Student: The target is the putative regulatory protein LEPBI_I0950 from Leptospiraceae.

Its sequence is: MSSFPVLNVGFSNVVFVSKILTILLADSAGAKRLRTEAKSENRLIDATCGRKTRSVLVLESGHILLSAIRPESLSKRLETGDNHIGEGEEESED

The starting nanobody is: EVQLVESGGGVVQPGGSLRLSCVASRIDFSKKVMAWYRQTPGNQRDWLATITSKGTTVYADSVKGRFTVSRDNAKNTVYLQMNSLRPEDTALYYCRDTIHDYWGQGTLVTVSS

Co-folded model of the target and the binder:
């Protein structure tokens, strides 16, 4: 693997796609438990810049990354490979 | 030195079940985030499930509802219960200490009629 795509997770923050295990809706009970546990164990990476968390990304290292971008928008970026300039552009709705 | 030893693999018919075990030594297992992966020849490892130190689980879509990960901290063991097995589940199964990026040697599961 000589080069590796990245995913823009908002506000010009990127993560290596190969390190993402799954992307969860922030409001799910499982995602809330993962977030709380990760914070208490210093495994939380907050990429929301103070905006509402919409996605919880489970990373290969065991870290939990919070993004203000909705899971469907992140999935579309992954599917198309199109990384947007993410600042202020997280959602077309809300 | 940390060692992870997987066991419980074998040959099973489609629709069958197996329970894999992974015993860890020389670590404080109760604080580790553990994961299961599998690999077929010539392919990258596929993530299956993660279990946190407090027992919270996350599954890949391909196995959700069929596989269950659990842990027994008193025995330094993580388990993978595999139900409704399919031929595509045939693989070498690994457990992993995600923080230290440490892997076991794997246990082979073959699903064939």
């Amino acid at each position: 693997m000589s080069s590796f795509p990245v995913l823009n997770v908002g506000f010009s923050n990127v993560v290596f796609v190969s390190k993402i295990l799954t992307i969860l809706l922030a409001d799910s009970a499982g995602a809330k438990r993962l977030r709380t546990e990760a914070k208490s164990e210093n495994r939380l990476i907050d990429a929301t810049c103070g905006r509402k968390t919409r996605s919880v990304l489970v990373l290969e290292s065991g870290h939990i990354l919070l993004s203000a971008i909705r899971p469907e928008s992140l999935s579309k970026r992954l599917e198309t490979g199109d990384n947007h300039i993410g600042e202020g552009e997280e959602e077309s709705e809300d | 030195e940390v060692q992870l030893v997987e066991s419980g693999g074998g040959v099973v018919q489609p629709g069958g079940s197996l329970r894999l075990s992974c015993v860890a030594s020389r670590i404080d297992f109760s604080k580790k985030v553990m994961a299961w992966y599998r690999q077929t020849p010539g392919n990258q490892r596929d993530w299956l499930a993660t279990i946190t130190s407090k027992g919270t689980t996350v599954y890949a879509d391909s196995v959700k509802g069929r596989f269950t990960v659990s842990r027994d901290n008193a025995k330094n063991t993580v388990y993978l219960q595999m139900n409704s097995l399919r031929p595509e589940d045939t693989a070498l199964y690994y457990c992993r200490d995600t923080i230290h990026d440490y892997w076991g040697q794997g246990t082979l599961v073959t699903v064939s009629s």

Tutor: Every structure and binding outcome we discuss is computed, and none is measured.

Student: Numbering sequentially along each chain, the first candidate carries T52P+T98H in the nanobody. How does it fare?

Tutor: It comes out far behind the starting design in the prediction. Originally, T52 in the CDR2 loop hydrogen-bonds to E37 on a target helix, while T98 in CDR3 rests against the target's loop residue S61 and bonds to its backbone. The candidate has no reliable binding pose. Both hydroxyls are gone, but either swap could be responsible.

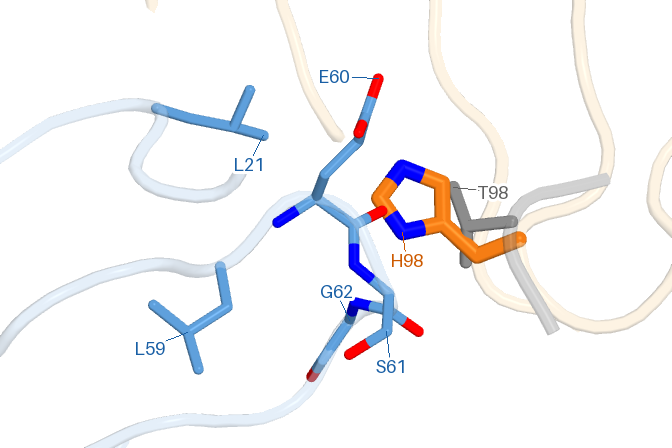
T98H laid onto the earlier pose near target E60, S61 and G62, with the old side chain gray, the new one orange and the target's residues blue. Throughout, dashed lines are the polar contacts of just the one model drawn; some don't hold up in repeat predictions, and the text doesn't count them.

Student: What about T56I+T98N?

Tutor: The modelled interaction gets much weaker. T56 in CDR2 does two jobs, packing against the target's L34 and hydrogen-bonding to its E37. Isoleucine could do only the first. Asparagine is still polar, but may not meet the S61 backbone as T98 does. No dependable pose emerges, and the two effects can't be separated.

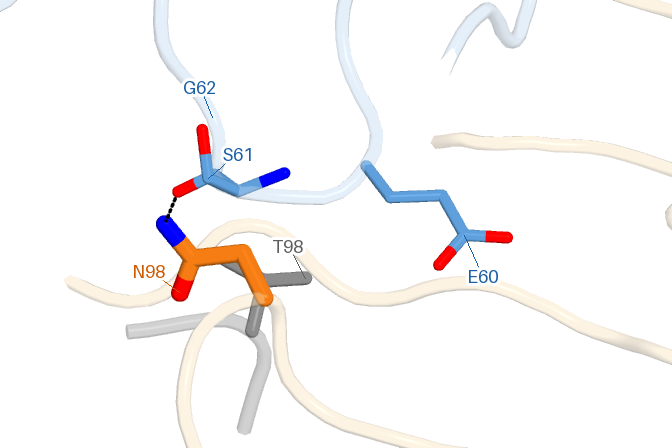
T98N beside target E60, S61 and G62.

Student: And R96H alone, in CDR3?

Tutor: That is a poorer predicted binder. R96 lies against the target's loop residue E60 and forms a salt bridge with it, whereas the shorter, mostly uncharged histidine hardly reaches it. Hydrogen bonds also disappear between the nanobody's framework Y37 and E60, and between T98 and the S61 backbone. The likely cost is a loosening of this whole patch with nothing gained in exchange.

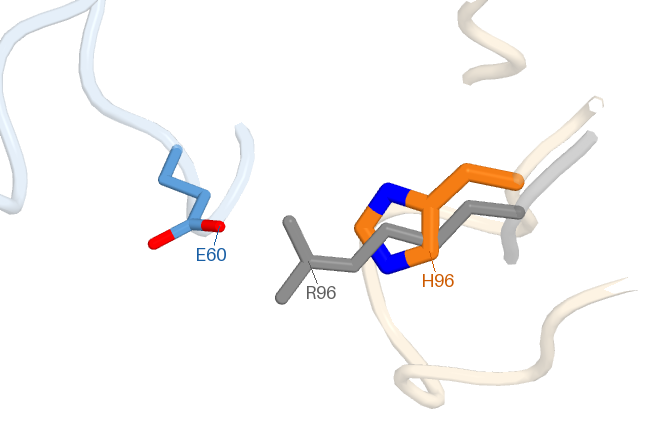
R96H beside target E60.

Student: What happens with T98F+I99W?

Tutor: The pair is predicted to be highly damaging, so the starting design remains the current lead. In CDR3, T98 bonds to the target's S61 backbone and I99 only grazes that residue. With two large aromatics there, the nanobody has no convincing placement. Crowding against the target loop is plausible, as is the loss of the hydrogen bond.

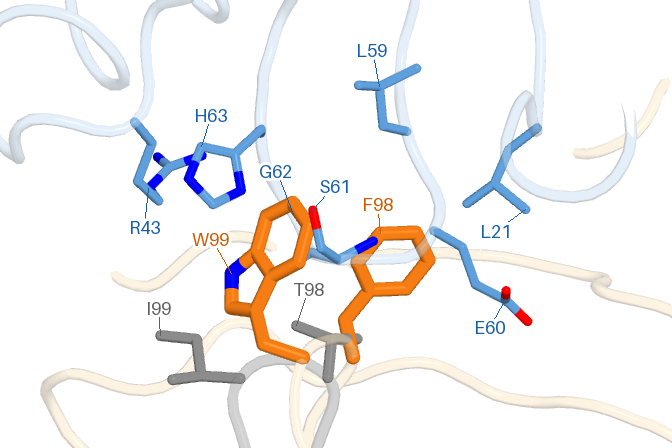
T98F+I99W laid onto the earlier pose near target R43, E60, S61 and G62.

Student: How does S53Y+T98E do?

Tutor: By the score it is far inferior. S53 in CDR2 hydrogen-bonds to E41 on the target helix, and tyrosine would hold its hydroxyl much farther out. Glutamate replaces T98's contact with S61 with a negative charge near the target's acidic E60. Either might be unfavorable, but the pose is too uncertain to tell.

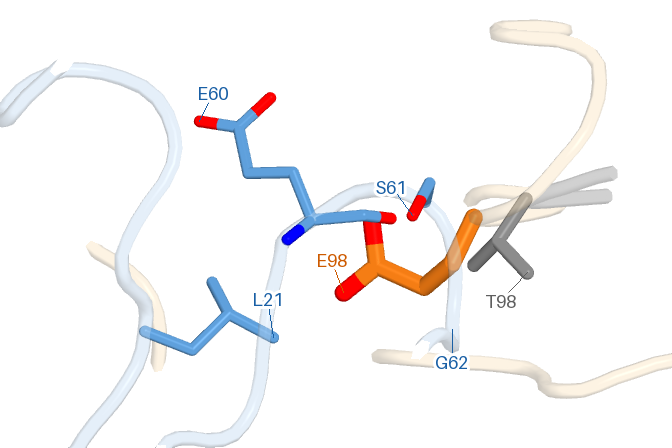
T98E near target L21, E60, S61 and G62.

Student: Next is T56R, by itself.

Tutor: It falls far behind in the prediction, with no trustworthy pose. Arginine might seem a natural partner for the target's E37, but T56 already bonds to that residue while sitting against L34. I infer that this spot suits a compact polar side chain. A long positive one would also lie near the target's R33.

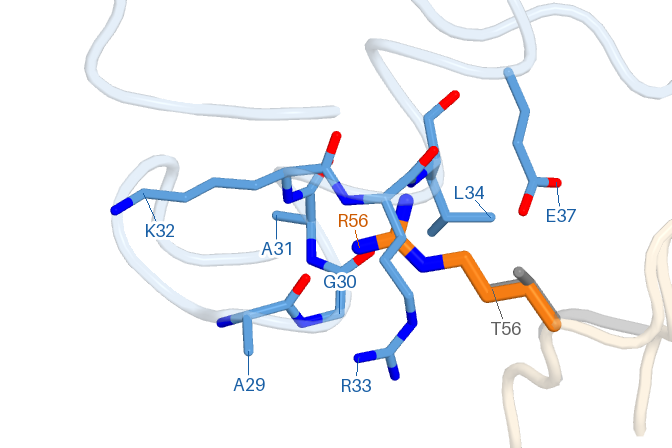
T56R laid onto the earlier pose near target R33, L34 and E37.

Student: What does T50V in CDR2 do?

Tutor: The modelled interaction becomes much weaker. T50 makes only glancing contact with L21 on a target strand, and valine is almost the same size, yet the candidate finds no clear pose. The contacts don't explain this. The hydroxyl may help support the nanobody's own structure.

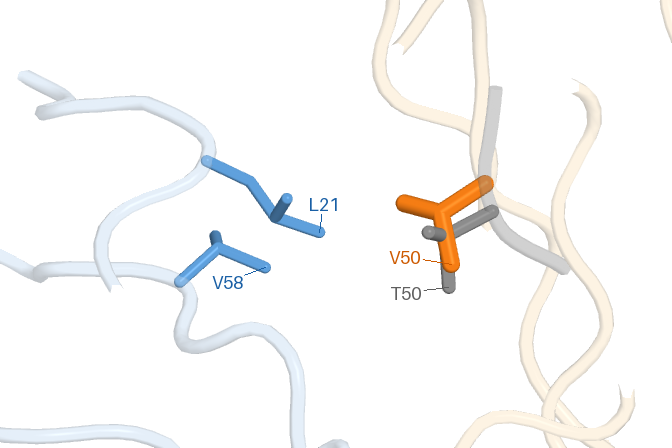
T50V near target L21 and V58.

Student: And T52N+T98I?

Tutor: This is a much poorer predicted binder. Asparagine could in principle replace T52's hydrogen bond to the target's E37, though with different geometry. Isoleucine keeps T98's branched shape but has no hydroxyl to offer the S61 backbone. The placement becomes unreliable, and neither swap can be singled out.

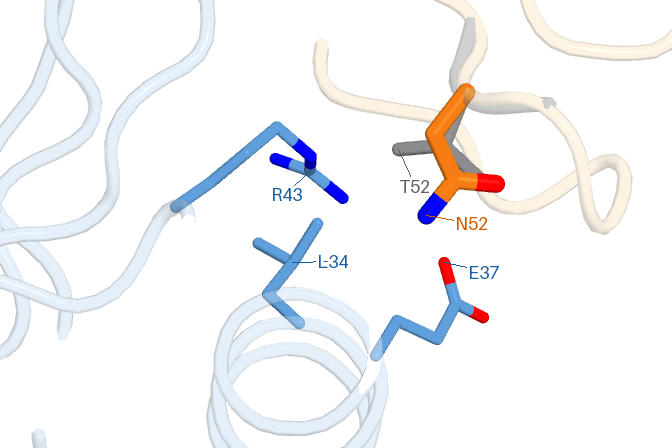
T52N laid onto the earlier pose near target L34, E37 and R43.

Student: Where does S53W+R96Q land?

Tutor: Far behind the current lead in the prediction. The swaps affect links to two target glutamates, S53's hydrogen bond with E41 and R96's salt bridge with E60. Tryptophan is far bulkier than serine, and glutamine has no charge. Without a credible pose, I can't say which matters more.

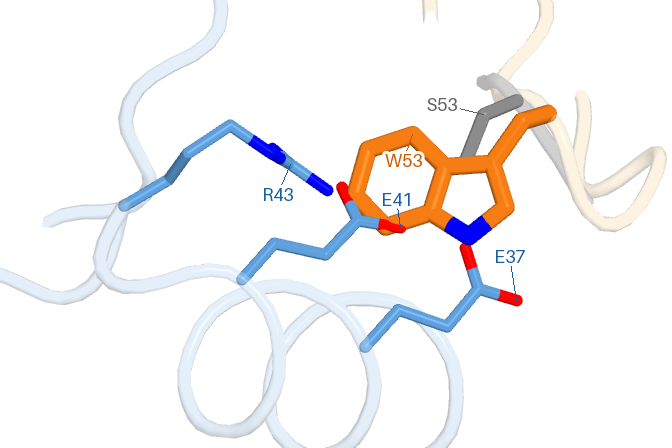
S53W laid onto the earlier pose near target E37, E41 and R43.

Student: What about K54Q+V58Y, both in CDR2?

Tutor: Together they are predicted to be very damaging. The nanobody's K54 lies against the target's E37, and its V58 packs against the target's L34. Glutamine removes a positive charge beside an acidic stretch of helix, and tyrosine may be too large for valine's place. The candidate has no settled pose to distinguish these ideas.

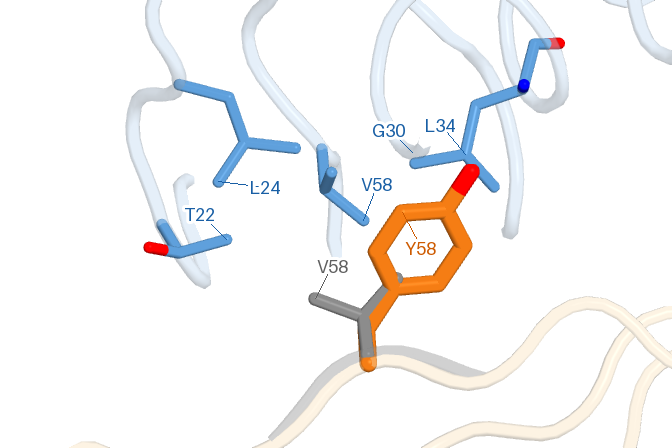
The nanobody's V58Y laid onto the earlier pose near target T22, L24, L34 and V58.

Student: How does T52Q+R96K compare?

Tutor: It comes out ahead in the prediction and becomes the current lead. Where T52 hydrogen-bonded to the target's E37, the longer Q52 bonds to the backbone of L34 and packs against both L34 and E37. The backbones of the nanobody's S53 and K54 now bond to E37, and V33 in CDR1 gains contact with the target's G62.

There are losses too. K96 has no lasting contact with the target, so R96's salt bridge to E60 goes, as do the bonds from Y37 to E60 and from S53 to E41. A closer fit of CDR2 along the helix seems to outweigh these, although neither swap is tested alone.

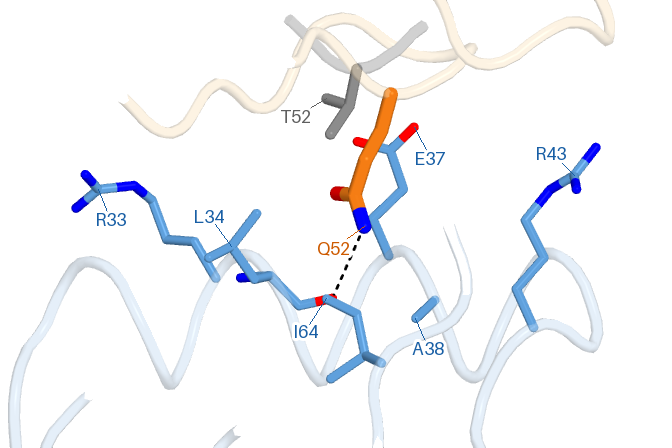
T52Q among target R33, L34, E37 and A38.

Student: Building on that design, what does V58T do?

Tutor: It is far inferior by the score. The nanobody's V58 now packs against both L34 on the target helix and the target's own V58 on a strand. Threonine has much the same shape but puts a hydroxyl in place of a methyl, and the pose is no longer dependable. That suggests this hydrophobic patch needs a nonpolar partner.

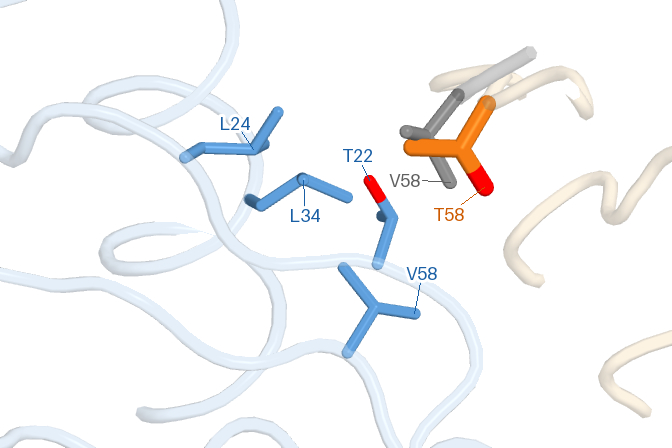
The nanobody's V58T near target T22, L24, L34 and V58.

Student: And Q52F+V58Y?

Tutor: The modelled interaction gets far weaker, with no convincing pose. Phenylalanine cannot make Q52's side-chain hydrogen bond to the target's L34 backbone, and tyrosine adds bulk where valine meets the target's L34 and V58. Two rings around the same leucine may be too crowded, though either swap might be enough.

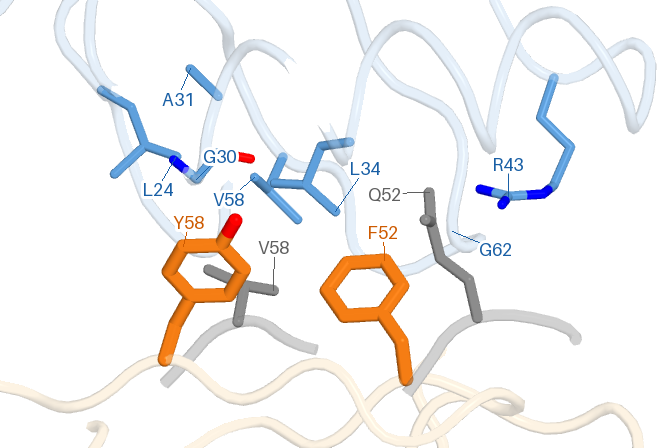
The nanobody's Q52F+V58Y near target L24, L34, R43 and V58.

Student: What is the result for G55S, in CDR2?

Tutor: It is predicted to be advantageous, so the current lead now carries T52Q+R96K+G55S. Like the glycine, S55 only brushes the target's E37. The new contact is elsewhere, with I99 in CDR3 settling against the target's S61. Local contacts don't account for the gain, though serine may steady the loop by limiting its flexibility.

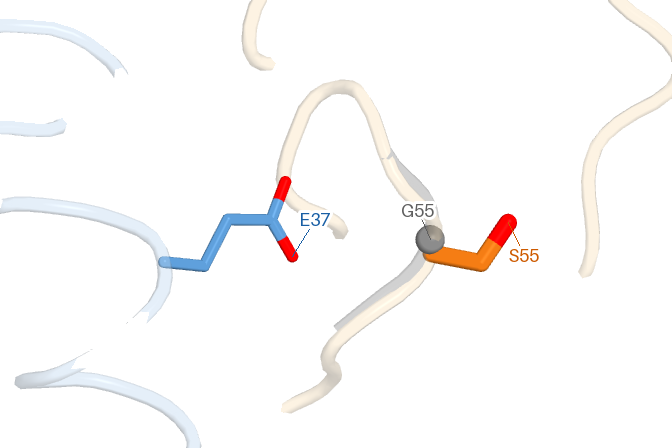
G55S beside target E37.

Student: How does V33H in CDR1 fare?

Tutor: It makes a far poorer predicted binder. V33 nestles against the target's R43 and G62, and with histidine the nanobody has no reliable placement. A glycine lets a partner come very close, so a larger, polar ring probably fits less well than a compact valine.

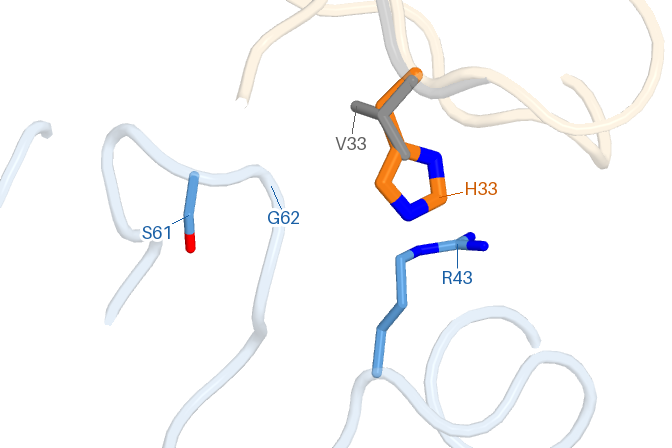
V33H laid onto the earlier pose near target R43, S61 and G62.

Student: What about Q52P alone?

Tutor: That drops far behind in the prediction. Q52 bonds to the target's L34 backbone and lies along L34 and E37, while the proline version yields no trustworthy pose. Proline lacks both the reach and the hydrogen-bonding group, and it may also distort CDR2.

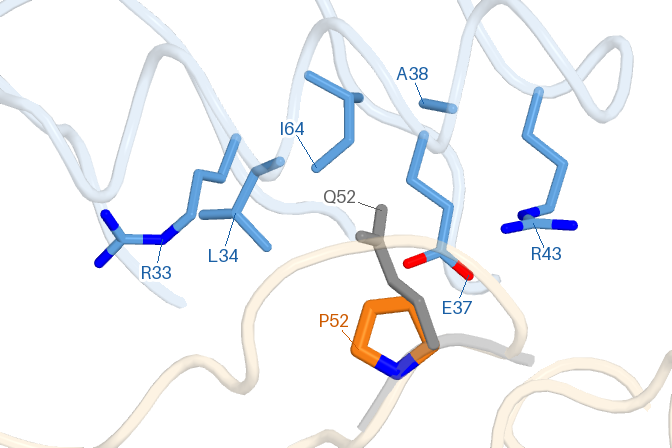
Q52P laid onto the earlier pose near target L34, E37 and A38.

Student: And K54N?

Tutor: The swap is predicted to be severely damaging. In the current lead, K54 packs against the target's E37, bonds to it through the backbone and forms a salt bridge with E41. Asparagine could keep a backbone bond, but it is short and neutral, and the pose becomes uncertain. Lysine's length and charge probably both suit this acidic face.

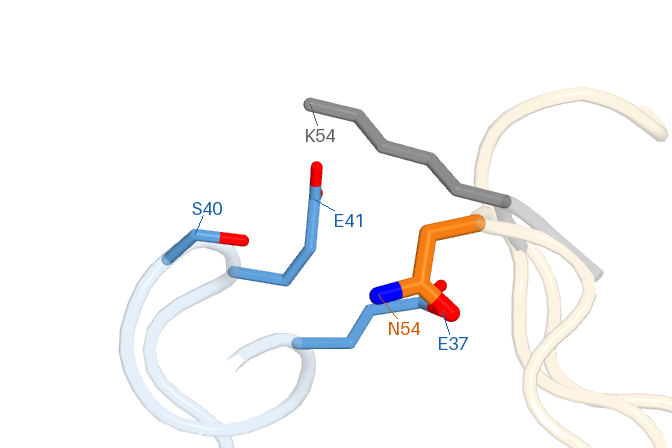
K54N laid onto the earlier pose near target E37, S40 and E41.

Student: What happens with T98V?

Tutor: The modelled interaction is much weaker, and no clear pose remains. Valine closely matches threonine's shape, so this single swap points to the hydroxyl and its bond to the target's S61 backbone. Every other candidate that replaces T98 also loses heavily, even with polar substitutes, suggesting that the exact placement of that group matters.

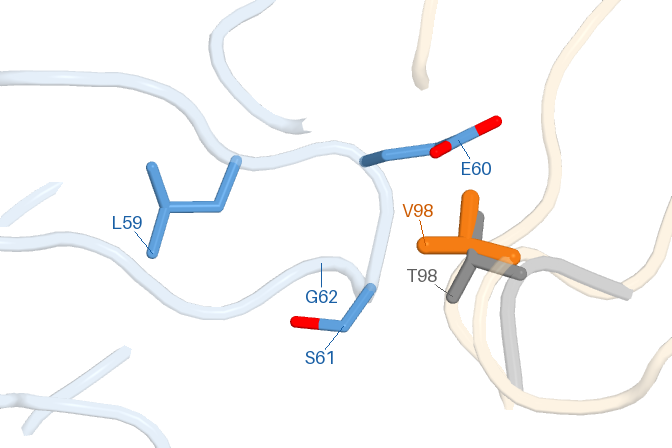
T98V laid onto the earlier pose near target E60, S61 and G62.

Student: How does S55G+V58Y do?

Tutor: It is far inferior by the score and has no dependable pose. S55 scarcely meets the target's E37, whereas the nanobody's V58 packs against the target's L34 and V58. Restoring glycine simply gives the earlier T52Q+R96K design with V58Y added. That design has a usable pose, so tyrosine is the likely cause, presumably through its bulk or polar tip.

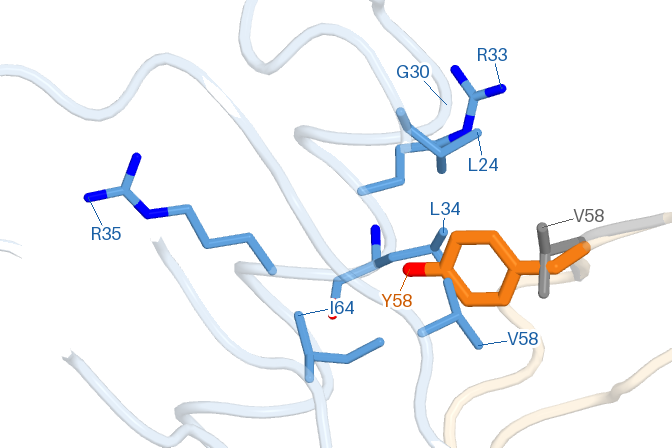
The nanobody's V58Y near target L24, G30, L34 and V58.

Student: Which design is best overall?

Tutor: The one with T52Q+G55S+R96K. It is a far better predicted binder than the start, although its modelled interface is only moderately confident.

Its sequence is: EVQLVESGGGVVQPGGSLRLSCVASRIDFSKKVMAWYRQTPGNQRDWLATIQSKSTTVYADSVKGRFTVSRDNAKNTVYLQMNSLRPEDTALYYCKDTIHDYWGQGTLVTVSS

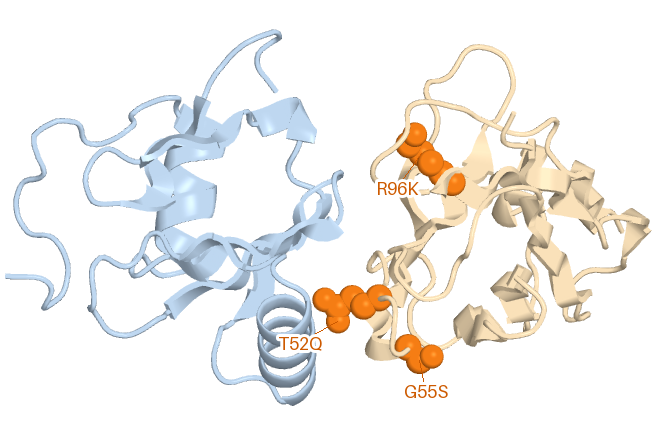
The whole final complex, with the target pale blue, the nanobody pale orange and the side chains that differ from the start shown as orange spheres.

Student: So what does this target want from a binder?

Tutor: The predictions favor a CDR2 that fits closely along the target helix bearing L34, E37 and E41. Glutamine at nanobody position 52 reaches the L34 backbone, while S53, K54 and T56 surround E37 with hydrogen bonds. Position 54 appears to need a long positive side chain for E41, and position 56 a compact polar one. Serine is preferred to glycine at 55, for reasons the contacts leave open.

Beside this polar network, the predictions favor small nonpolar residues, with the nanobody's V58 against the target's L34 and V58, and its V33 against R43 and G62. The framework's W47 covers the target's L21 and T22, though no swap tests it. In CDR3, T98 bonds to the S61 backbone and I99 packs alongside. The salt bridge to E60 appears dispensable when CDR2 fits well.

The changes to avoid, by these predictions, are bulky replacements at 33, 56 and 58, proline at 52 and a short neutral residue at 54. Matching shape alone also seems insufficient here, since the predictions favor keeping the hydroxyls of T50 and T98 and keeping one out of position 58.